# Fitting a nanobody to a DUF3805 domain-containing protein

The starting design is a 121-residue nanobody that sits across strands and a neighbouring helix of its target, a DUF3805 domain-containing protein from Gammaproteobacteria. All structures and binding outcomes here are computed, not measured.

Target: MNILETDHWCLMLPSEWQAENDDDIIRIVDQDEVGEIEITTLHKQSGKVMPAEIQDMAREESPEVPEWKAANAGAFSGVSGRYREDGAAVREWYLGSDSLLLYVTYVCDEDDAGLDDASVDELLGTLVVGDSQKA

Starting design: QVQLQESGGGLVQPGGSLRLSCAASGFDSDVLILSWVRQAPGEGREWVSSITLSGGSTWYADSVKGRFTIARDNVKNTLYLLMDSLKSDDTAVYYCAKRGFPSSRGPDYYWGQGTQVTVSS

Structure prediction before any mutation:
Amino acid sequence: MNILETDHWCLMLPSEWQAENDDDIIRIVDQDEVGEIEITTLHKQSGKVMPAEIQDMAREESPEVPEWKAANAGAFSGVSGRYREDGAAVREWYLGSDSLLLYVTYVCDEDDAGLDDASVDELLGTLVVGDSQKA
Amino acid sequence: QVQLQESGGGLVQPGGSLRLSCAASGFDSDVLILSWVRQAPGEGREWVSSITLSGGSTWYADSVKGRFTIARDNVKNTLYLLMDSLKSDDTAVYYCAKRGFPSSRGPDYYWGQGTQVTVSS
Repeated sequence: MNILETDHWCLMLPSEWQAENDDDIIRIVDQDEVGEIEITTLHKQSGKVMPAEIQDMAREESPEVPEWKAANAGAFSGVSGRYREDGAAVREWYLGSDSLLLYVTYVCDEDDAGLDDASVDELLGTLVVGDSQKA
Repeated sequence: QVQLQESGGGLVQPGGSLRLSCAASGFDSDVLILSWVRQAPGEGREWVSSITLSGGSTWYADSVKGRFTIARDNVKNTLYLLMDSLKSDDTAVYYCAKRGFPSSRGPDYYWGQGTQVTVSS
């Protein structure tokens, strides 16, 4: 277990997963390379991220997802959903805490759908807010 | 259909500033969110900033927060990106977009032709 730490959030990264910091995108891949998690951090300029904003953003930006469900991932909360397109299985999350919104995707080949679900849920369940948000 | 046309790119020194514009037309309905995205050579597309229809909420990627400002003129249906304190890492083609997230989705919907921003010493 390693701590993946960014300026704004942290999570516990199991040793079989590897992270790449690519500017504003954190990419997390399993050693077996079955699928990939991407985490994009969005900063709201003023005010808190409201649940209605999360739902509006999810519906406007991700209309391929047919149903959004309430989701919690450690210190973050919002919505999640899934769909399949072009031979891929996709899971998406929009997760908020204070003025921070995380847009998370997990993508794998359609034939591998569900294989990483428990591991991905556990990994995301360790999310905490980083020092810059707590200070 | 929707037409998006970017302008205002160019060559600039590190620490310089640019203002990008996007003329938007042809919307069938109210568009809640418009975005700037960018693509550096050899990389995928990266979301930069978004703004709501009312201009009440603005959102930024960590790498540009505090340096870039997004604005929208709903009367002229024009989107702006004011870029300050530019760095070499900001070199990219900048697009305005309806639906700025992420390249792993199906076909992109309405993106413009892009405007090149080059930050070089």

Numbering is sequential along each chain, with no antibody scheme. Binder Thr58 and Tyr60 pair backbone to backbone with target Gln45 and His43, while binder Trp59 rests against target residues including Val49 and Met57. CDR1 meets the helix at target Glu60, and CDR3 lies by target Glu61 and Tyr103.

## Trial 1: P102R

Q: In the binder's CDR3, Pro102 rests on target Tyr103. Does P102R weaken or strengthen binding?

A: It strengthens predicted binding and becomes the current lead. Arg102 forms salt bridges with target Glu64 and Glu92 and hydrogen-bonds to target Ser62, Tyr83, Tyr103 and the Glu61 backbone. Arginine suits this acidic patch, though removing proline may itself be the benefit.

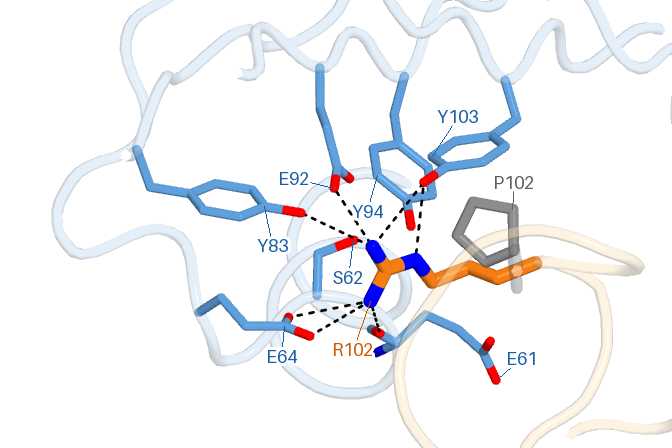
P102R near target Glu64, Glu92 and Tyr103, with the old side chain gray, the new one orange and target residues blue. These views use one predicted model apiece and draw its polar contacts as dashes; the text counts only contacts that most of the models share.

## Trial 2: R99S

Q: Arg99 in CDR3 lies against target Glu61 and Pro63. Does R99S improve complementarity?

A: No, predicted binding is about the same, and the current lead stays. Ser99 hydrogen-bonds to target Glu61, perhaps offsetting the lost packing.

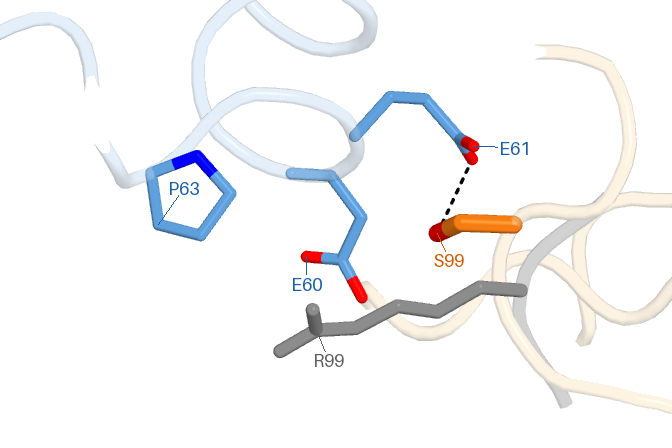
R99S beside target Glu61 and Pro63.

## Trial 3: I33V

Q: Ile33 in CDR1 contacts target Met57, Glu60 and Glu61. Which way does I33V shift affinity?

A: Downward; predicted affinity drops, so isoleucine stays. Val33 retains only target Glu60, suggesting it is too short to cover this helix face.

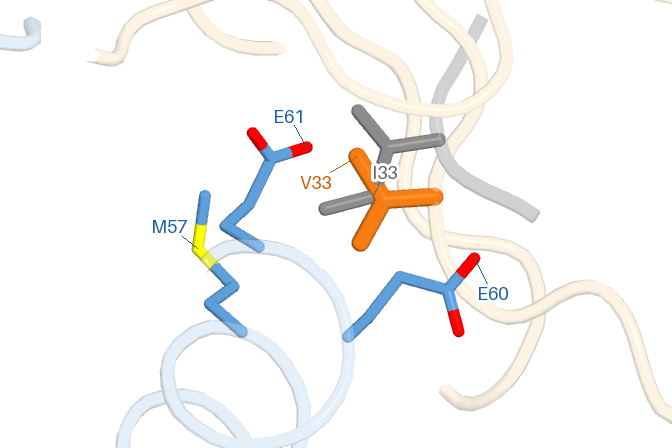
I33V beside target Met57, Glu60 and Glu61.

## Trial 4: V31T and T58P

Q: Val31 in CDR1 grazes target Glu60, and Thr58 in CDR2 hydrogen-bonds to target Gln45. Do V31T and T58P strengthen the binder's hold?

A: No, predicted binding is far weaker, and both are dropped. No reliable pose emerges. Proline may disrupt the backbone pairing, but neither substitution is tested alone.

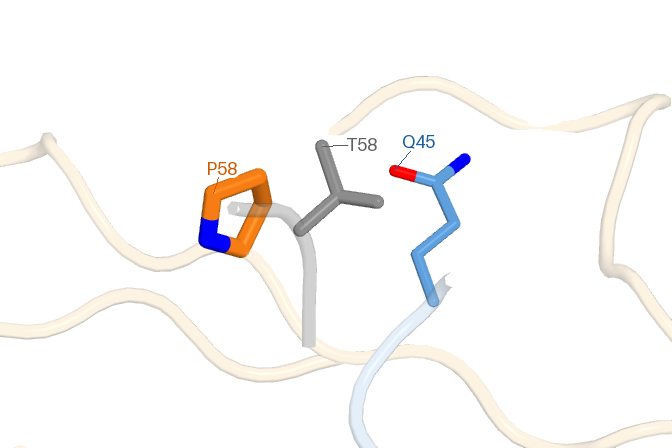
T58P beside target Gln45.

## Trial 5: T58I and G100Q

Q: Binder Thr58 pairs with target Gln45, and the backbone of Gly100 in CDR3 bonds to target Glu61. Where does a variant with T58I and G100Q stand against the current lead?

A: Far behind in the prediction, so it is discarded. Its placement on the target is uncertain. Losing the threonine hydroxyl or crowding CDR3 could be responsible.

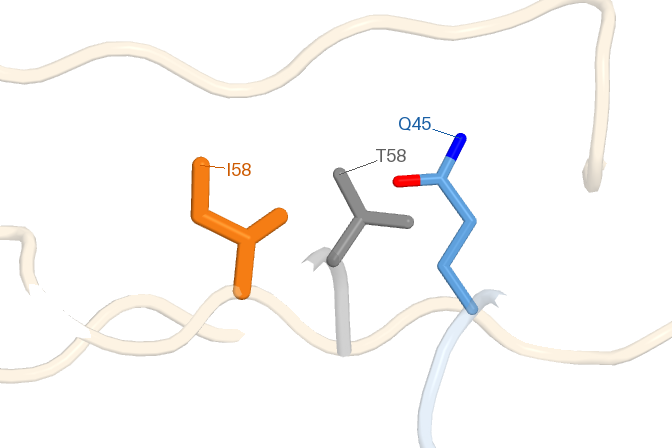
T58I beside target Gln45.

## Trial 6: F101L and G106F

Q: In CDR3, Phe101 nestles among target Leu42, Met57, Glu61 and Tyr94, while Gly106 has no consistent contact. Do F101L and G106F improve binding, or are they a liability?

A: They improve predicted binding, and both enter the current lead. Binder Leu101 keeps those neighbours, adding target Tyr103 and a backbone hydrogen bond to target Glu61. Phe106 brushes target Tyr83, Glu92 and Tyr103, and binder Arg105 bonds to target Thr105. Leucine may fit more easily, but the credit belongs to the pair.

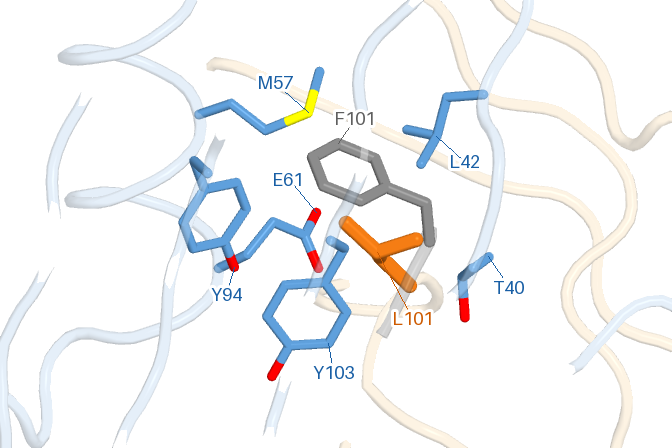
F101L among target Leu42, Met57, Tyr94 and Tyr103.

## Trial 7: R102P

Q: Binder Arg102 bridges to target Glu64 and Glu92 and bonds to target Glu61, Tyr83 and Tyr103. Does R102P weaken or strengthen binding?

A: It greatly weakens predicted binding, so arginine stays. Pro102 touches target Ile25 and Thr40 instead, suggesting that its rigid ring redirects the loop.

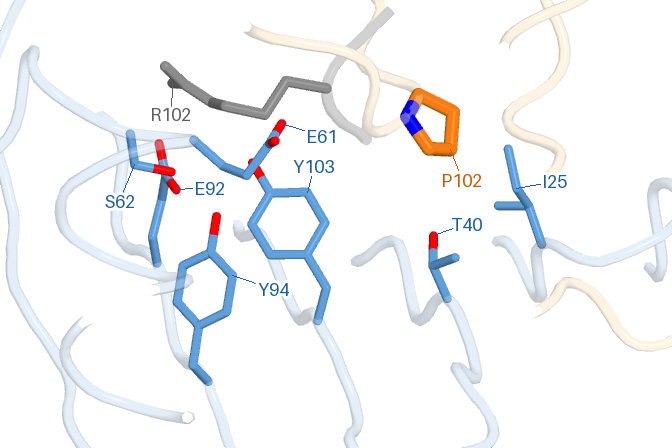
R102P with target Ile25, Thr40, Glu92 and Tyr103.

## Trial 8: L32H

Q: Leu32 in CDR1 leans on target Glu60. Does L32H improve the fit?

A: No, computed binding is essentially unchanged, and leucine stays. His32 makes the same contact, which apparently needs no particular side chain.

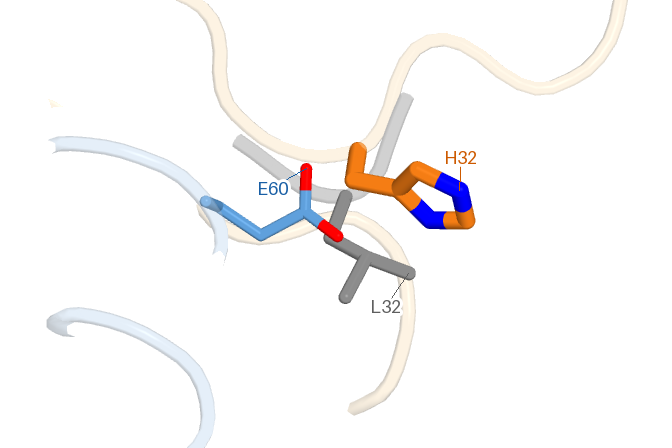
L32H beside target Glu60.

## Trial 9: F106Y

Q: Binder Phe106 skims target Tyr83, Glu92 and Tyr103. In which direction does F106Y move affinity?

A: Neither; predicted affinity holds, and phenylalanine stays. Tyr106 only grazes target Glu64, so the hydroxyl seems to find no firm partner.

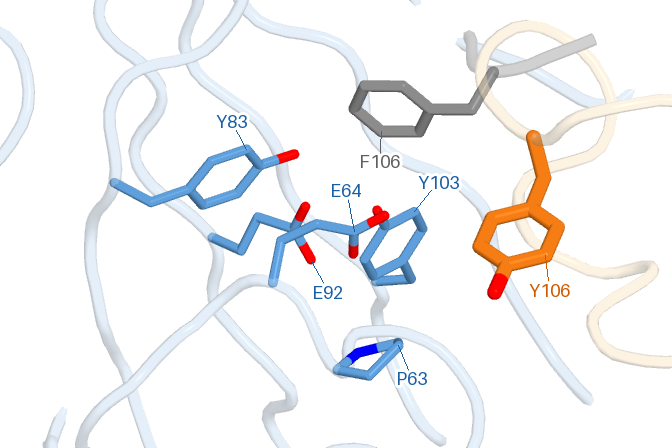
F106Y near target Glu64, Tyr83 and Glu92.

## Trial 10: S104M

Q: Ser104 in CDR3 lightly touches target Ile25 and Glu38. Does S104M tighten the binder's hold?

A: No, modelled binding stays roughly where it was, and serine is retained. Met104 finds no lasting contact, so its hydrophobic length probably goes unused.

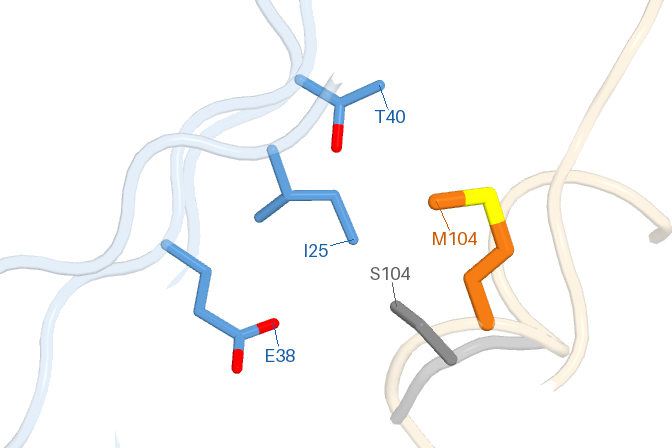
S104M near target Ile25, Glu38 and Thr40.

## Trial 11: I33F

Q: Binder Ile33 now rests on target Met57 and Glu60. Where does I33F stand relative to the current lead?

A: Behind in predicted binding, so it is dropped. Phe33 also reaches target Glu61, but binder Leu101 loses target Tyr94 and binder Ala61 loses target Asp24. With valine also worse, this site seems sized for isoleucine.

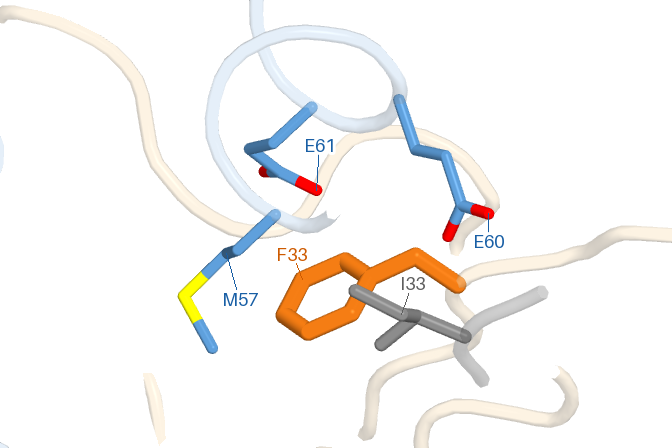
I33F beside target Met57, Glu60 and Glu61.

## Trial 12: G100Y

Q: Binder Gly100 now only brushes target Glu61. Does G100Y improve binding, or is it a liability?

A: It is a large predicted liability and is not kept. Tyr100 scarcely reaches target Ile25 and Glu61, while binder Ala61 and Ser63 lose contacts with target Asp24. The bulky ring may shift the whole binder.

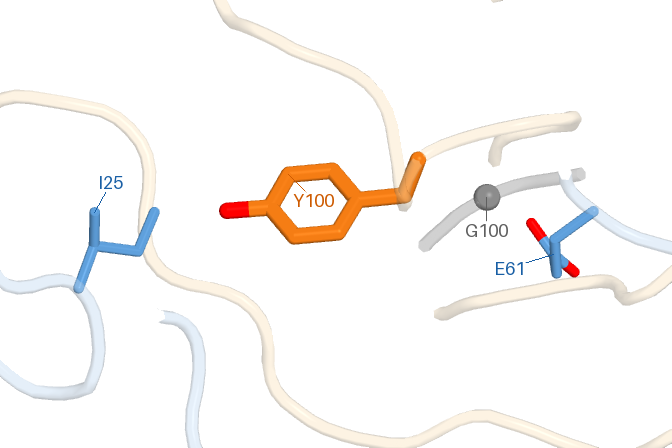
G100Y near target Ile25 and Glu61.

## Trial 13: L101Y

Q: Binder Leu101 sits among target Leu42, Met57, Glu61, Tyr94 and Tyr103. Does L101Y weaken or strengthen binding?

A: It sharply weakens computed binding, so leucine stays. Tyr101 keeps those neighbours but loses the backbone bond to target Glu61. This largely hydrophobic pocket may poorly accommodate a hydroxyl-tipped ring.

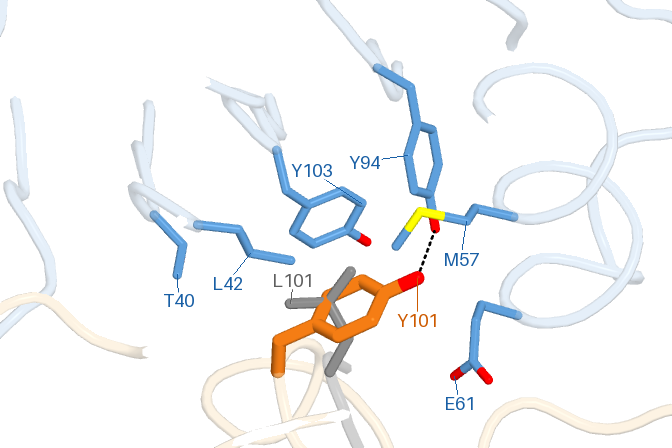
L101Y among target Leu42, Met57, Tyr94 and Tyr103.

## Trial 14: L32H and R102W

Q: Binder Leu32 touches target Glu60, and binder Arg102 bridges to target Glu64 and Glu92. Do L32H and R102W improve complementarity?

A: No, predicted binding worsens, and neither is kept. His32 still touches target Glu60. Trp102 enters the pocket of binder Leu101, which loses its packing against target Leu42 and Glu61. Since L32H alone is neutral, this competition is the likelier cause.

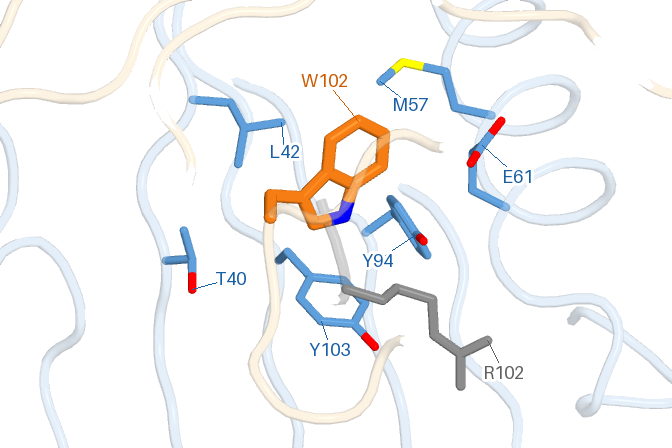
R102W near target Leu42, Met57 and Tyr94, with the old binder laid onto the new pose.

## Trial 15: R102G

Q: Besides its salt bridges, binder Arg102 lies against target Glu61, Ser62 and Tyr103. Which way does R102G shift affinity?

A: Neither way; predicted affinity is about the same, and arginine stays. Gly102 merely grazes target Tyr103, while binder Gly100 gains a backbone bond to target Glu61. The salt bridges appear dispensable, perhaps because a flexible loop can compensate.

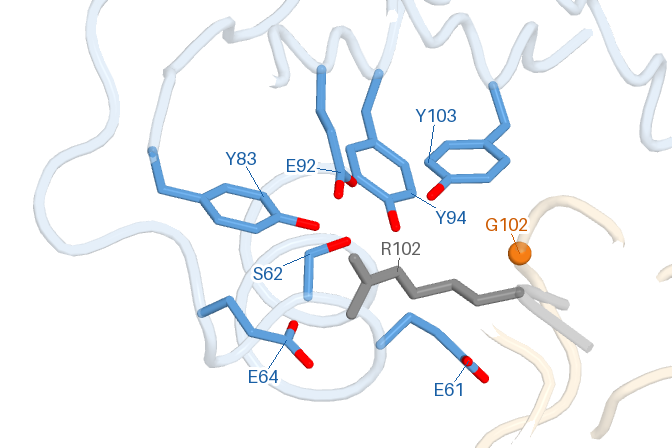
R102G near target Glu64, Glu92 and Tyr103.

## Trial 16: R102L

Q: Binder Arg102 engages target Glu64, Glu92, Tyr83 and Tyr103. Does R102L strengthen the binder's grip?

A: No, predicted binding gets far weaker, and the current lead stands. Leu102 bonds through its backbone to target Thr40 and contacts target Leu42, Glu61, Tyr94 and Tyr103. Binder Leu101 again loses packing, suggesting that a hydrophobic neighbour displaces it.

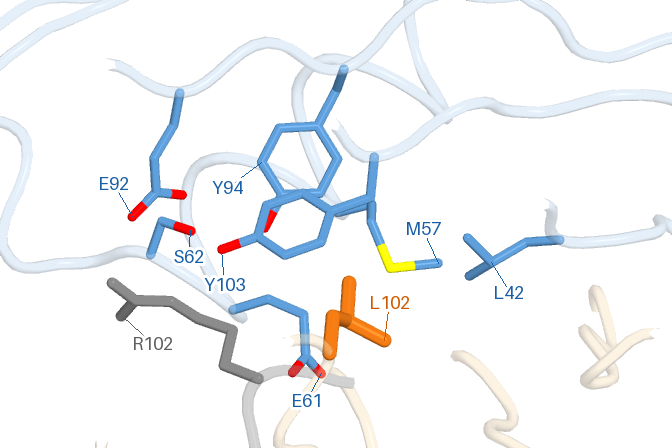
R102L near target Leu42, Glu61, Tyr94 and Tyr103.

## Trial 17: G100A

Q: Binder Gly100 makes glancing contact with target Glu61. Where does G100A stand against the current lead?

A: Ahead in predicted binding, and it is kept. The Ala100 backbone bonds to target Glu61, binder Arg102 bridges to target Glu85, and binder Ser103 meets target Thr105, though binder Leu101 loses target Leu42 and Tyr94. A methyl group may steady the loop without crowding it.

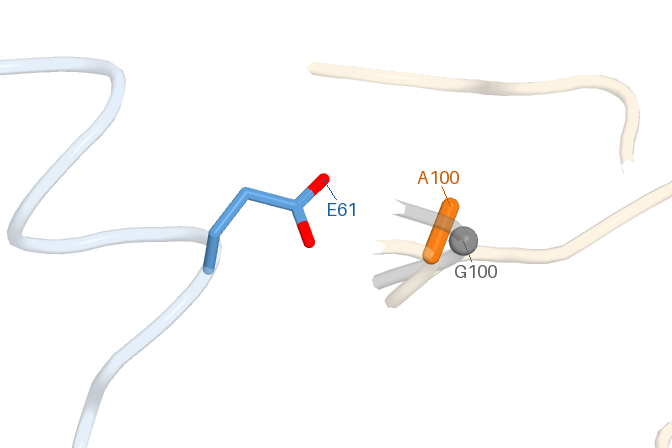
G100A beside target Glu61.

## The final design: G100A, F101L, P102R and G106F

The best design carries these four substitutions. It is predicted to bind far better than the start, with a confidently modelled interface.

Final design: QVQLQESGGGLVQPGGSLRLSCAASGFDSDVLILSWVRQAPGEGREWVSSITLSGGSTWYADSVKGRFTIARDNVKNTLYLLMDSLKSDDTAVYYCAKRALRSSRFPDYYWGQGTQVTVSS

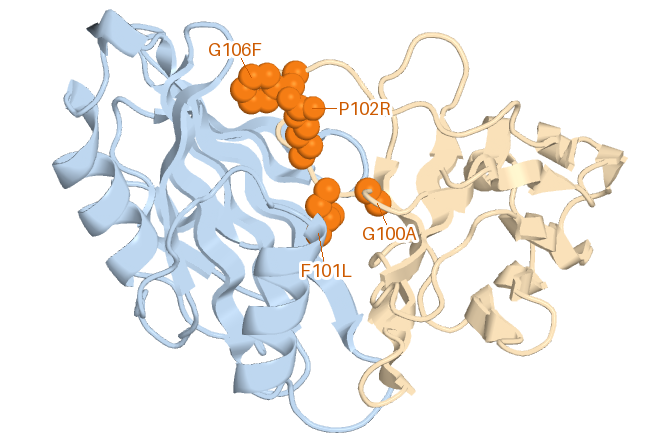
The final complex, with the target pale blue, the binder pale orange and side chains that differ from the start as orange spheres.

## What this target wants

The predictions favor keeping binder Thr58 and Tyr60 paired with target Gln45 and His43, with binder Trp59 packed alongside. Both variants that replace Thr58 fare far worse, though each carries another substitution. Against the target helix, binder position 33 prefers isoleucine to valine or phenylalanine.

In CDR3, they favor small alanine at 100, leucine at 101 against target Glu61 and Tyr103, and arginine at 102, although glycine does about as well there. In the final model, binder Arg102 bridges only to target Glu85, and binder Phe106, introduced together with Leu101, rests on target Glu85, Ala88 and Val90.

Binder positions 32, 99, 104 and 106 tolerate the single substitutions tried. The predictions disfavor tyrosine at 100 or 101, proline at 102, and hydrophobic side chains at 102 that compete for the neighbouring leucine's pocket.